Reading a nanobody interface on an arsenate reductase family protein

The surface that the binder covers here is a stretch of loop and nearby parts of helices on an arsenate reductase family protein from a Myxococcales bacterium. The binder is a nanobody, with three variable loops (CDR1, CDR2 and CDR3) on a supporting framework. Every structure and binding outcome comes from computation, and none is measured in an experiment.

Target sequence: MITLYGIPNCGSVKKAKDWLKDKGIDFQEVNWKKRPITRSEMSRFVEVKGLDVILNRRGMTWRKLGLKDQNLSPGELLDQLLEHQGLMKRPVIDKGGALIVGYDADAYEDFF

Starting nanobody: EVQLVESGGGLVQAGGSLRLSCVASGIISSSNALAWYRQPPGNERDWVATIEGGYTIYADSVKGRFTVSRDNAKNTLYLQMNSLEPEDTATYYCWDITLDIWGQGTLVTVSS

The predicted pose of the binder on its target:
């Protein structure tokens, strides 16, 4: 089972979906605006990839919340991710427990 | 087979309060992600709140007014709705996200 987590109006998400469709790869899509990522799912993403990979420190949500200057612990950052899921890099794709984050066509060739 | 049954809906005046219940027919793990959704007349279902292992997250439109909780001993999920507005009028559904099981819904009507 392949599951893609993201929002539909994101360029990286569109590129990832187009790549999967062009390769004939079936997947389920989770739009976190309609179904928030659960605590279990987000905790696993962070455990597998680490906060530095999962957090989008270049995004608008990160800047709006002023998180750069708050010196938050890893647990506090996870709480922020759960509260404001726009902090997550997109997409996150789960292939049978293995994760890939963001869109990178070369990395996708090795991963899928 | 676990089934979810909502109750507690009804007619209430703006500014009033209601408490919804969602009773499971069998034991549901305390770690399951449980959610409330609502479907306003003629609209899609919208996410309201999620509880997972005591961790709670709310839609912006209901923060500060609604509280989700559960009583594991009674296999019951609750939604306390305060300061109700006509825009809160909807059929409210509970969903066990982990098991992918929906209740039948309970209608809440908020009159102005």
């Amino acid at each position: 089972m392949i599951t893609l987590y993201g929002i539909p109006n994101c360029g990286s998400v569109k590129k990832a979906k187009d790549w999967l469709k062009d390769k004939g790869i079936d997947f389920q899509e989770v739009n976190w605006k309609k179904r928030p990522i659960t605590r279990s799912e987000m905790s696993r993403f962070v455990e597998v990839k680490g906060l530095d990979v999962i957090l989008n420190r270049r995004g608008m949500t990160w800047r709006k919340l002023g998180l750069k200057d708050q010196n938050l612990s890893p647990g506090e950052l996870l709480d922020q991710l759960l509260e404001h899921q726009g902090l997550m890099k997109r997409p996150v794709i789960d292939k049978g427990g293995a994760l890939i984050v963001g869109y990178d066509a070369d990395a996708y060739e090795d991963f899928f | 087979e676990v089934q979810l049954v909502e109750s507690g809906g009804g007619l209430v005046q703006a500014g009033g309060s209601l408490r919804l219940s969602c009773v499971a027919s069998g034991i549901i793990s305390s770690s399951n992600a449980l959610a409330w959704y609502r479907q306003p007349p003629g609209n899609e279902r919208d996410w309201v709140a999620t509880i997972e292992g005591g961790y709670t997250i709310y839609a912006d439109s209901v923060k500060g007014r609604f509280t989700v909780s559960r009583d594991n001993a009674k296999n019951t999920l609750y939604l306390q709705m305060n300061s109700l507005e006509p825009e809160d009028t909807a059929t409210y559904y509970c969903w066990d996200i982990t098991l992918d099981i929906w209740g039948q819904g309970t209608l809440v009507t908020v009159s102005s």

Residues are numbered sequentially along each chain, not by an antibody scheme. Each round edits the template, meaning the best design so far, and is judged against it. The first template is the starting nanobody, which has no reliable predicted placement on the target.

1. Problem: What does I97Y, in the binder's CDR3, do? Solution: Computed binding goes up sharply. The nanobody now settles into a defined pose, with Tyr97 lying against the target's Arg35 and Thr38 and hydrogen bonding to the backbone of its Pro36. A flat ring with a polar tip plausibly suits this loop by offering both packing surface and a hydrogen bond. I97Y enters the template.

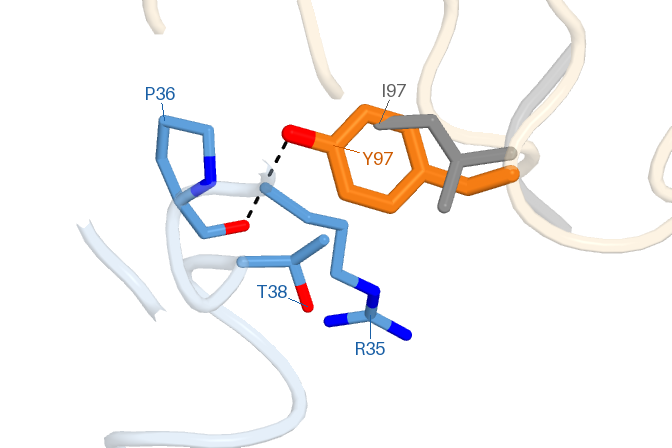
I97Y beside target Arg35, Pro36 and Thr38, with the old side chain gray, the new one orange and the target's residues blue. Throughout, dashed lines are the polar contacts of just the one model drawn; a bond that most other predictions lack is treated as absent in the text.

2. Problem: How does the design respond to Y55I in CDR2? Solution: Computed binding drops steeply. The template's Tyr55 rests on the target's Arg39 and Leu82, whereas the isoleucine variant cannot be placed with confidence. Isoleucine is hydrophobic but shorter and branched, so it probably cannot span the two as a ring does. Tyr55 stays.

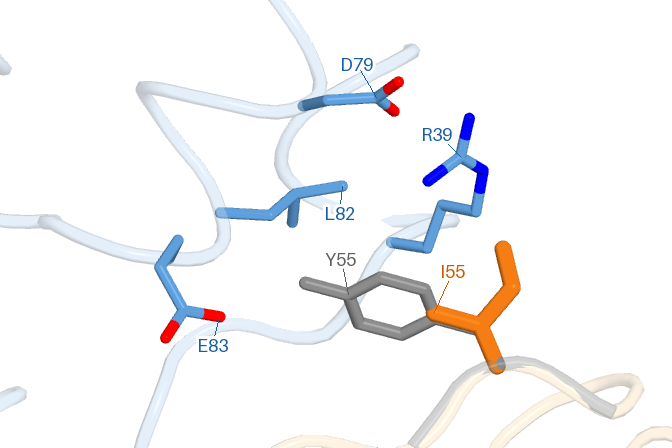
Y55I, overlaid on the template's pose, near target Arg39, Leu82 and Glu83.

3. Problem: What follows from I57L, also in CDR2? Solution: Computed binding goes up. Ile57 touches only the target's Glu83, while Leu57 keeps that contact and adds the target's Pro36. Leucine has the same atoms but branches farther from the backbone, which may let it bridge helix and loop. The template now carries I97Y+I57L.

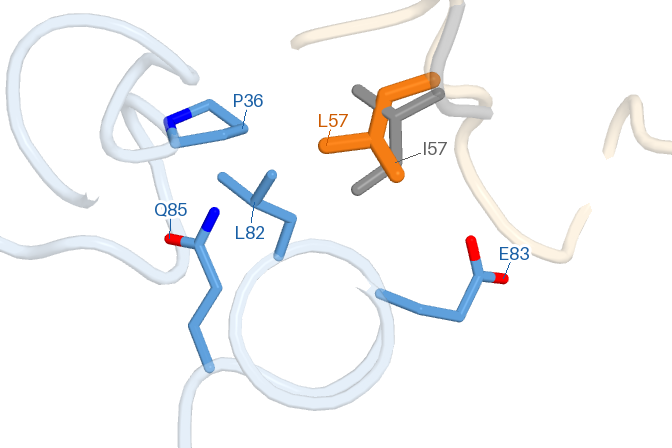
I57L near target Pro36, Leu82, Glu83 and Gln85.

4. Problem: How does Y97R fare in CDR3? Solution: It sends computed binding far down. Tyr97's packing and backbone hydrogen bond give way to a complex with no dependable pose. Arginine can donate hydrogen bonds, but it is flexible and would bring positive charge close to the target's Arg35, both likely drawbacks. The template keeps Tyr97.

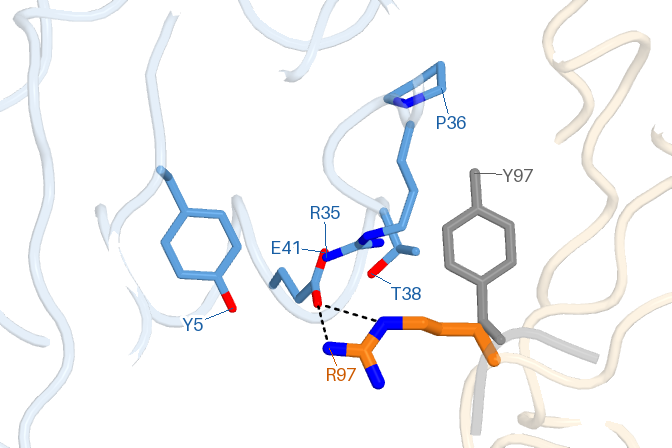
Y97R near target Arg35, Pro36, Thr38 and Glu41.

5. Problem: What happens with Y55G in CDR2? Solution: Computed binding falls sharply. Glycine has no side chain to replace the ring lying on the target's Arg39 and Leu82, and the pose becomes uncertain. Lost packing is the likely cause, perhaps along with a looser loop. The edit is discarded.

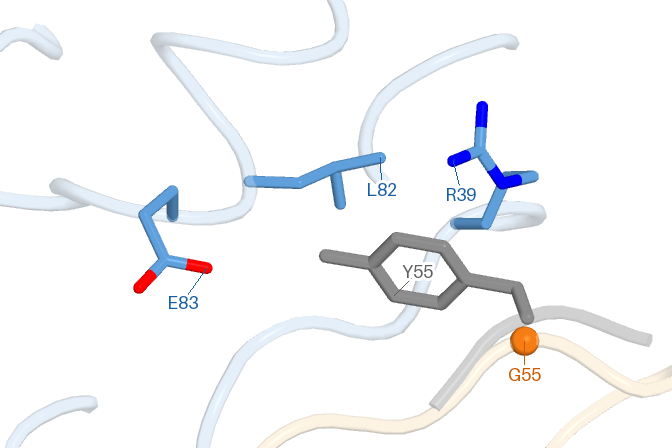
Y55G near target Arg39, Leu82 and Glu83.

6. Problem: What is the effect of L57G in CDR2? Solution: The result is a large fall in computed binding. Leu57 links the target's Pro36 and Glu83, and with glycine no clear binding arrangement emerges. Since isoleucine also supports a pose, this position seems to need hydrophobic bulk, with shape as a refinement. Leu57 remains.

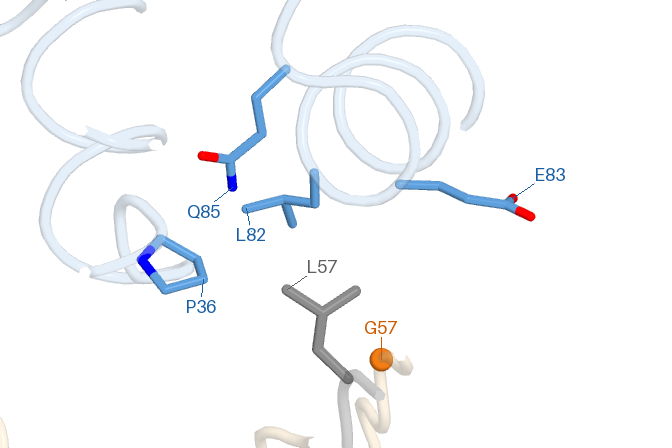
L57G near target Pro36, Leu82, Glu83 and Gln85.

7. Problem: Where does Y97F take the design? Solution: Computed binding goes down. Phe97 still lies against the target's Arg35 and Thr38, but the hydrogen bond to the Pro36 backbone disappears. The two side chains differ only by a hydroxyl, which suggests that the ring can hold the pose and the hydroxyl strengthens it. Tyr97 is retained.

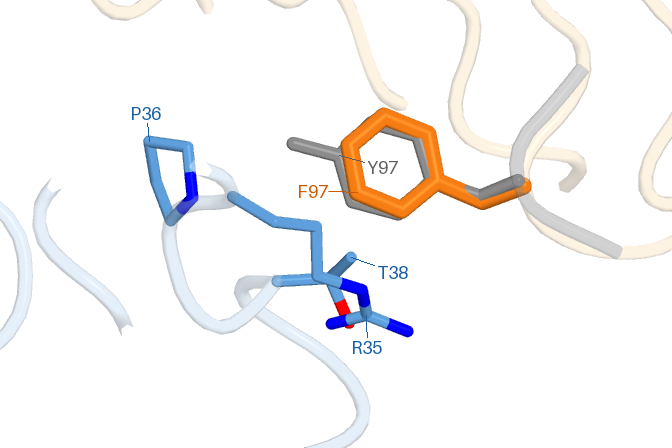
Y97F near target Arg35, Pro36 and Thr38.

8. Problem: What comes of E52S in CDR2? Solution: Computed binding goes down by a wide margin. The template's Glu52 hydrogen bonds to the backbone of the target's Arg39 and Ser40, bonds to the Ser40 side chain and leans on Arg39. With serine, the placement is unreliable. A carboxylate suits exposed backbone NH groups near the start of a helix, and serine probably lacks the reach and charge to substitute. Glu52 stays.

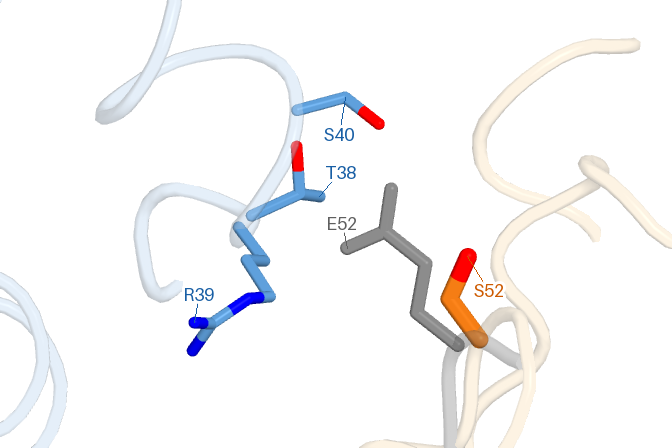
E52S, overlaid on the template's pose, near target Thr38, Arg39 and Ser40.

9. Problem: How does Y55Q compare with the template? Solution: Its computed binding is far lower. Tyr55's contacts with the target's Arg39 and Leu82 give way to an unresolved pose. Glutamine is fairly long, but its narrow, polar side chain seems a poor replacement for a broad aromatic face. The template is unchanged.

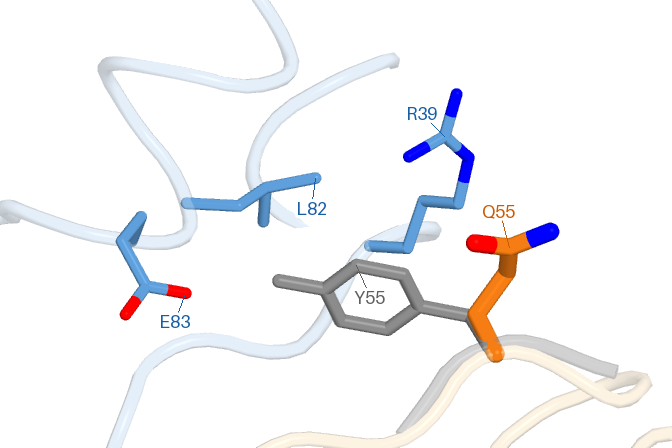
Y55Q, overlaid on the template's pose, near target Arg39, Leu82 and Glu83.

10. Problem: What does Y97E do in CDR3? Solution: Computed binding plunges. Although glutamate could in principle pair with the target's Arg35, no trustworthy pose forms. It has no ring for packing and, when charged, cannot donate a hydrogen bond to the Pro36 carbonyl. Neither charge appears to replace what tyrosine supplies, so Tyr97 stays.

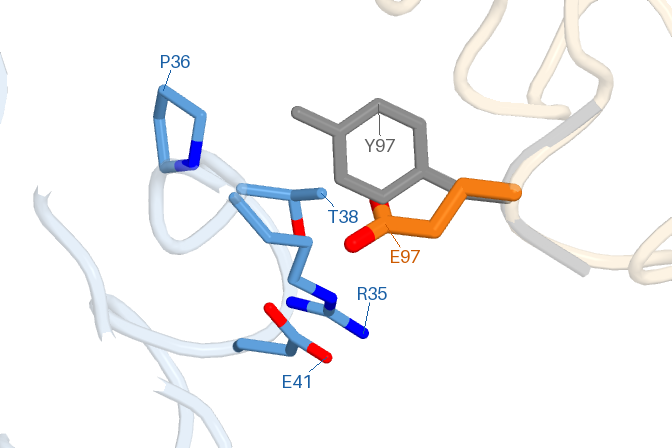
Y97E, overlaid on the template's pose, near target Arg35, Pro36, Thr38 and Glu41.

11. Problem: What is the outcome of E52T in CDR2? Solution: Computed binding declines steeply. Glu52's hydrogen bonds to the target's Arg39 and Ser40 are replaced by an uncertain placement. Threonine, like serine, is short and neutral, supporting the inference that this site needs length, negative charge or both. The template keeps Glu52.

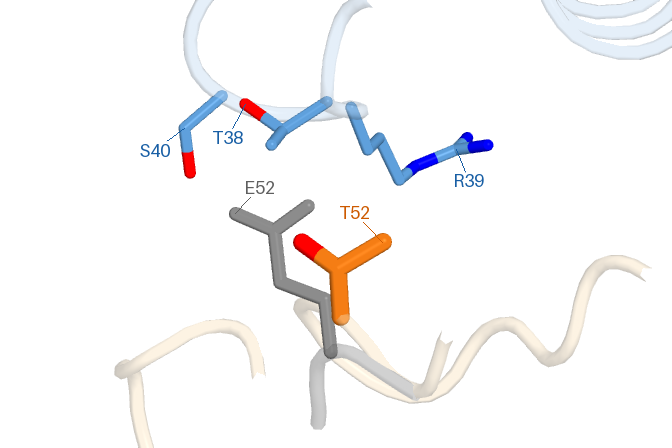
E52T, overlaid on the template's pose, near target Thr38, Arg39 and Ser40.

12. Problem: How does the design respond to Y55W? Solution: Computed binding rises sharply. Trp55 keeps tyrosine's contacts with the target's Arg39 and Leu82 and extends to its Thr38, while the binder's Glu52 stops packing against Arg39. The larger double ring probably covers this patch more fully, outweighing that loss. The template becomes I97Y+I57L+Y55W.

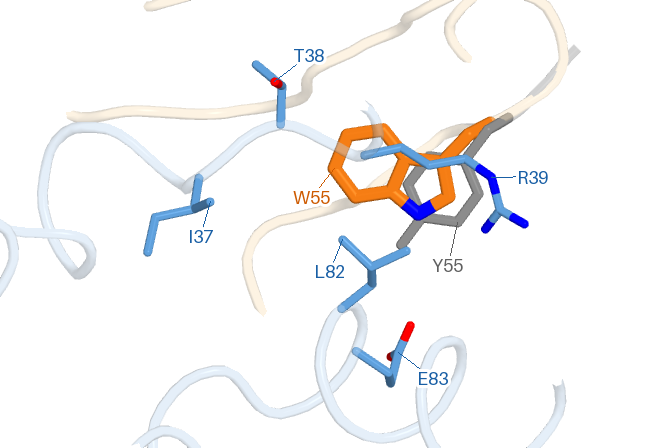
Y55W near target Ile37, Thr38, Arg39, Leu82 and Glu83.

13. Problem: What follows from Y97H in CDR3? Solution: Computed binding goes down. His97 packs against the target's Arg35 and Thr38 and forms a hydrogen bond to Arg35, but loses the one to the Pro36 backbone. The binder's Glu52 also regains its packing on Arg39. The smaller ring may be too short to reach Pro36, and the new contacts apparently do not compensate. Tyr97 remains.

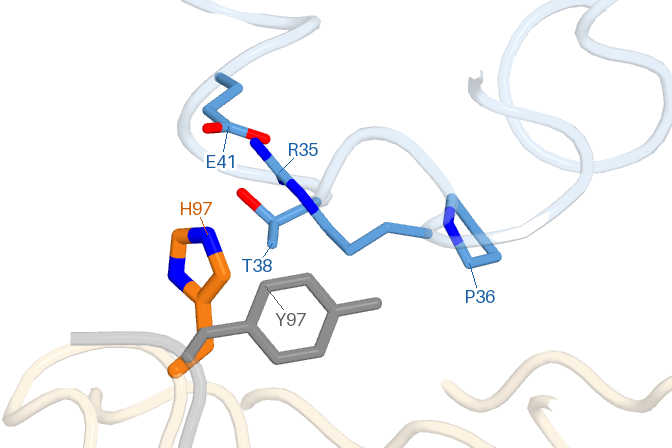
Y97H near target Arg35, Pro36, Thr38 and Glu41.

14. Problem: How does W55V fare in CDR2? Solution: It brings computed binding down sharply. Of tryptophan's target partners, Val55 keeps only Arg39, losing Thr38 and Leu82. The binder's Leu57 also leaves the target's Pro36 and Glu83 for Leu82. A large ring at 55 may therefore both cover the target and keep its neighbour in place. Trp55 is retained.

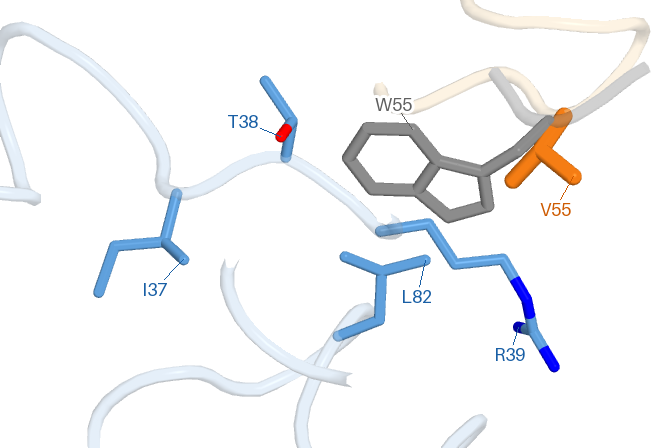
W55V near target Ile37, Thr38, Arg39 and Leu82.

15. Problem: What happens with Y97L in CDR3? Solution: Computed binding falls. Leu97 still touches the target's Arg35, but loses both the Thr38 contact and the Pro36 hydrogen bond. Hydrophobic bulk seems to do only part of tyrosine's job. The contacts do not explain why leucine supports a pose when the starting isoleucine does not, though CDR2 also differs between those designs. The edit is dropped.

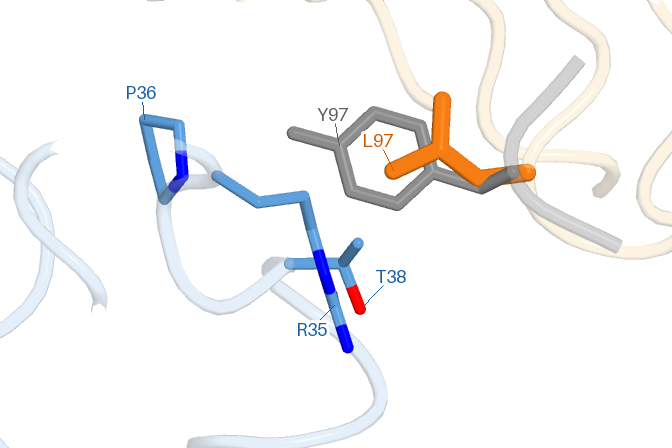
Y97L near target Arg35, Pro36 and Thr38.

16. Problem: What is the effect of T50N in CDR2? Solution: Computed binding goes down. Threonine and asparagine both merely graze the target's Pro36, and the only other change is that the binder's Glu52 packs against Arg39 again. These contacts give no clear reason for the decline. Thr50 stays.

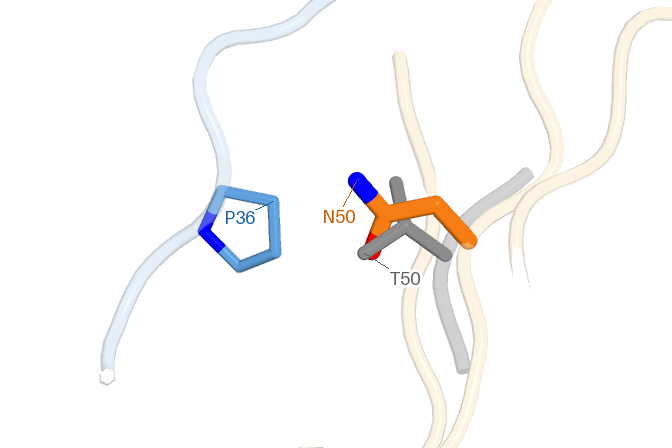
T50N near target Pro36.

17. Problem: What comes of A33G in CDR1? Solution: There is a steep drop in computed binding. Ala33 sets its methyl group against the target's Thr38, while Gly33 makes no lasting contact. The binder's Glu52 gains packing and a hydrogen bond with Thr38, without rescuing the design. The methyl probably fills a small space and may steady the backbone too. Ala33 is kept.

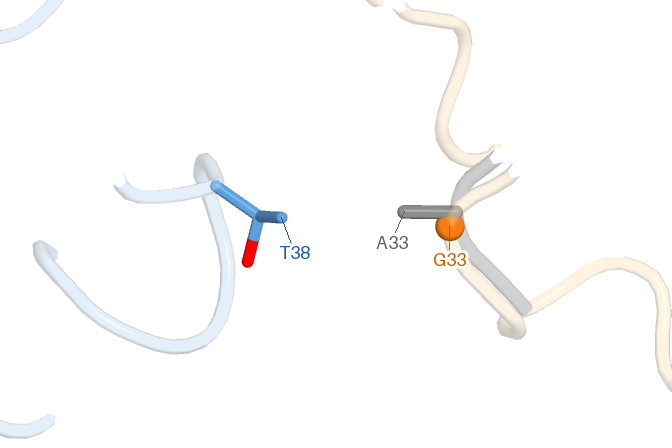
A33G near target Thr38.

18. Problem: Where does A33Y take the design? Solution: Computed binding goes far down. Alanine's contact with the target's Thr38 gives way to a complex that cannot be modelled confidently. A tyrosine ring probably crowds a space already bordered by the binder's Trp55 and Tyr97, which both touch Thr38. The template keeps Ala33.

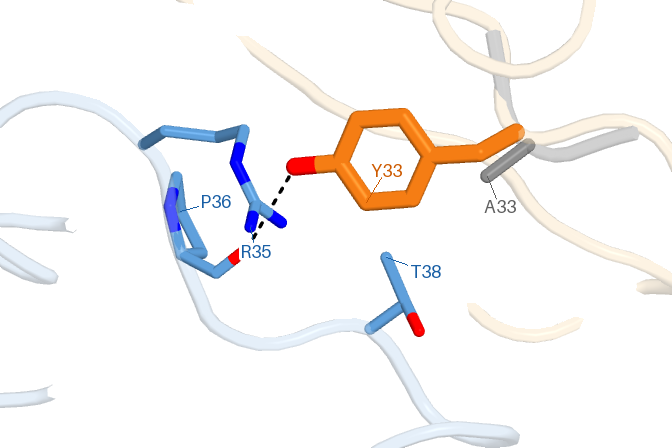
A33Y near target Arg35, Pro36 and Thr38.

The best design overall carries I97Y+I57L+Y55W. It has a confidently predicted interface, and its computed binding is far above that of the start.

Final nanobody: EVQLVESGGGLVQAGGSLRLSCVASGIISSSNALAWYRQPPGNERDWVATIEGGWTLYADSVKGRFTVSRDNAKNTLYLQMNSLEPEDTATYYCWDYTLDIWGQGTLVTVSS

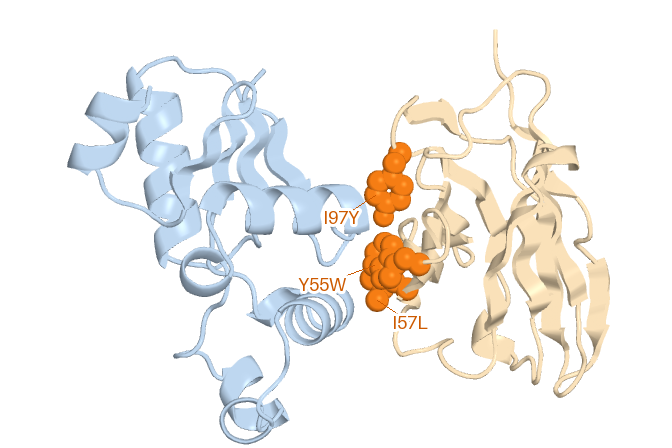
The whole final complex, with the target pale blue, the binder pale orange and the side chains that differ from the start as orange spheres.

What does this target want from a binder? The predictions favor close coverage of its loop from Lys34 to Thr38, together with helical Arg39, Ser40, Leu82 and Glu83. At binder position 97 they favor tyrosine, which packs against Arg35 and Thr38 while bonding to the Pro36 backbone. Position 55 does best with a broad aromatic ring, especially tryptophan, across Thr38, Arg39 and Leu82. Leucine at 57 bridges Pro36 and Glu83, glutamate at 52 hydrogen bonds to Arg39 and Ser40, and alanine at 33 fits against Thr38.

Other modelled contacts surround this core, though no round tests their importance. The binder's Tyr37 hydrogen bonds to the backbone of target Lys34, and its Trp47 and Trp95 rest on target Pro36 and Arg35, respectively. Its Glu44 and Lys63 form salt bridges with target Lys34 and Glu83, respectively.

The predictions argue against charged or aliphatic side chains at 97, non-aromatic ones at 55, short hydroxyl-bearing ones at 52, glycine at 57 or 33, a bulky ring at 33 and asparagine at 50. They favor side chains matched to each spot: broad rings where there is surface to cover, polar groups that reach the target's backbone, and a small methyl where room appears tight.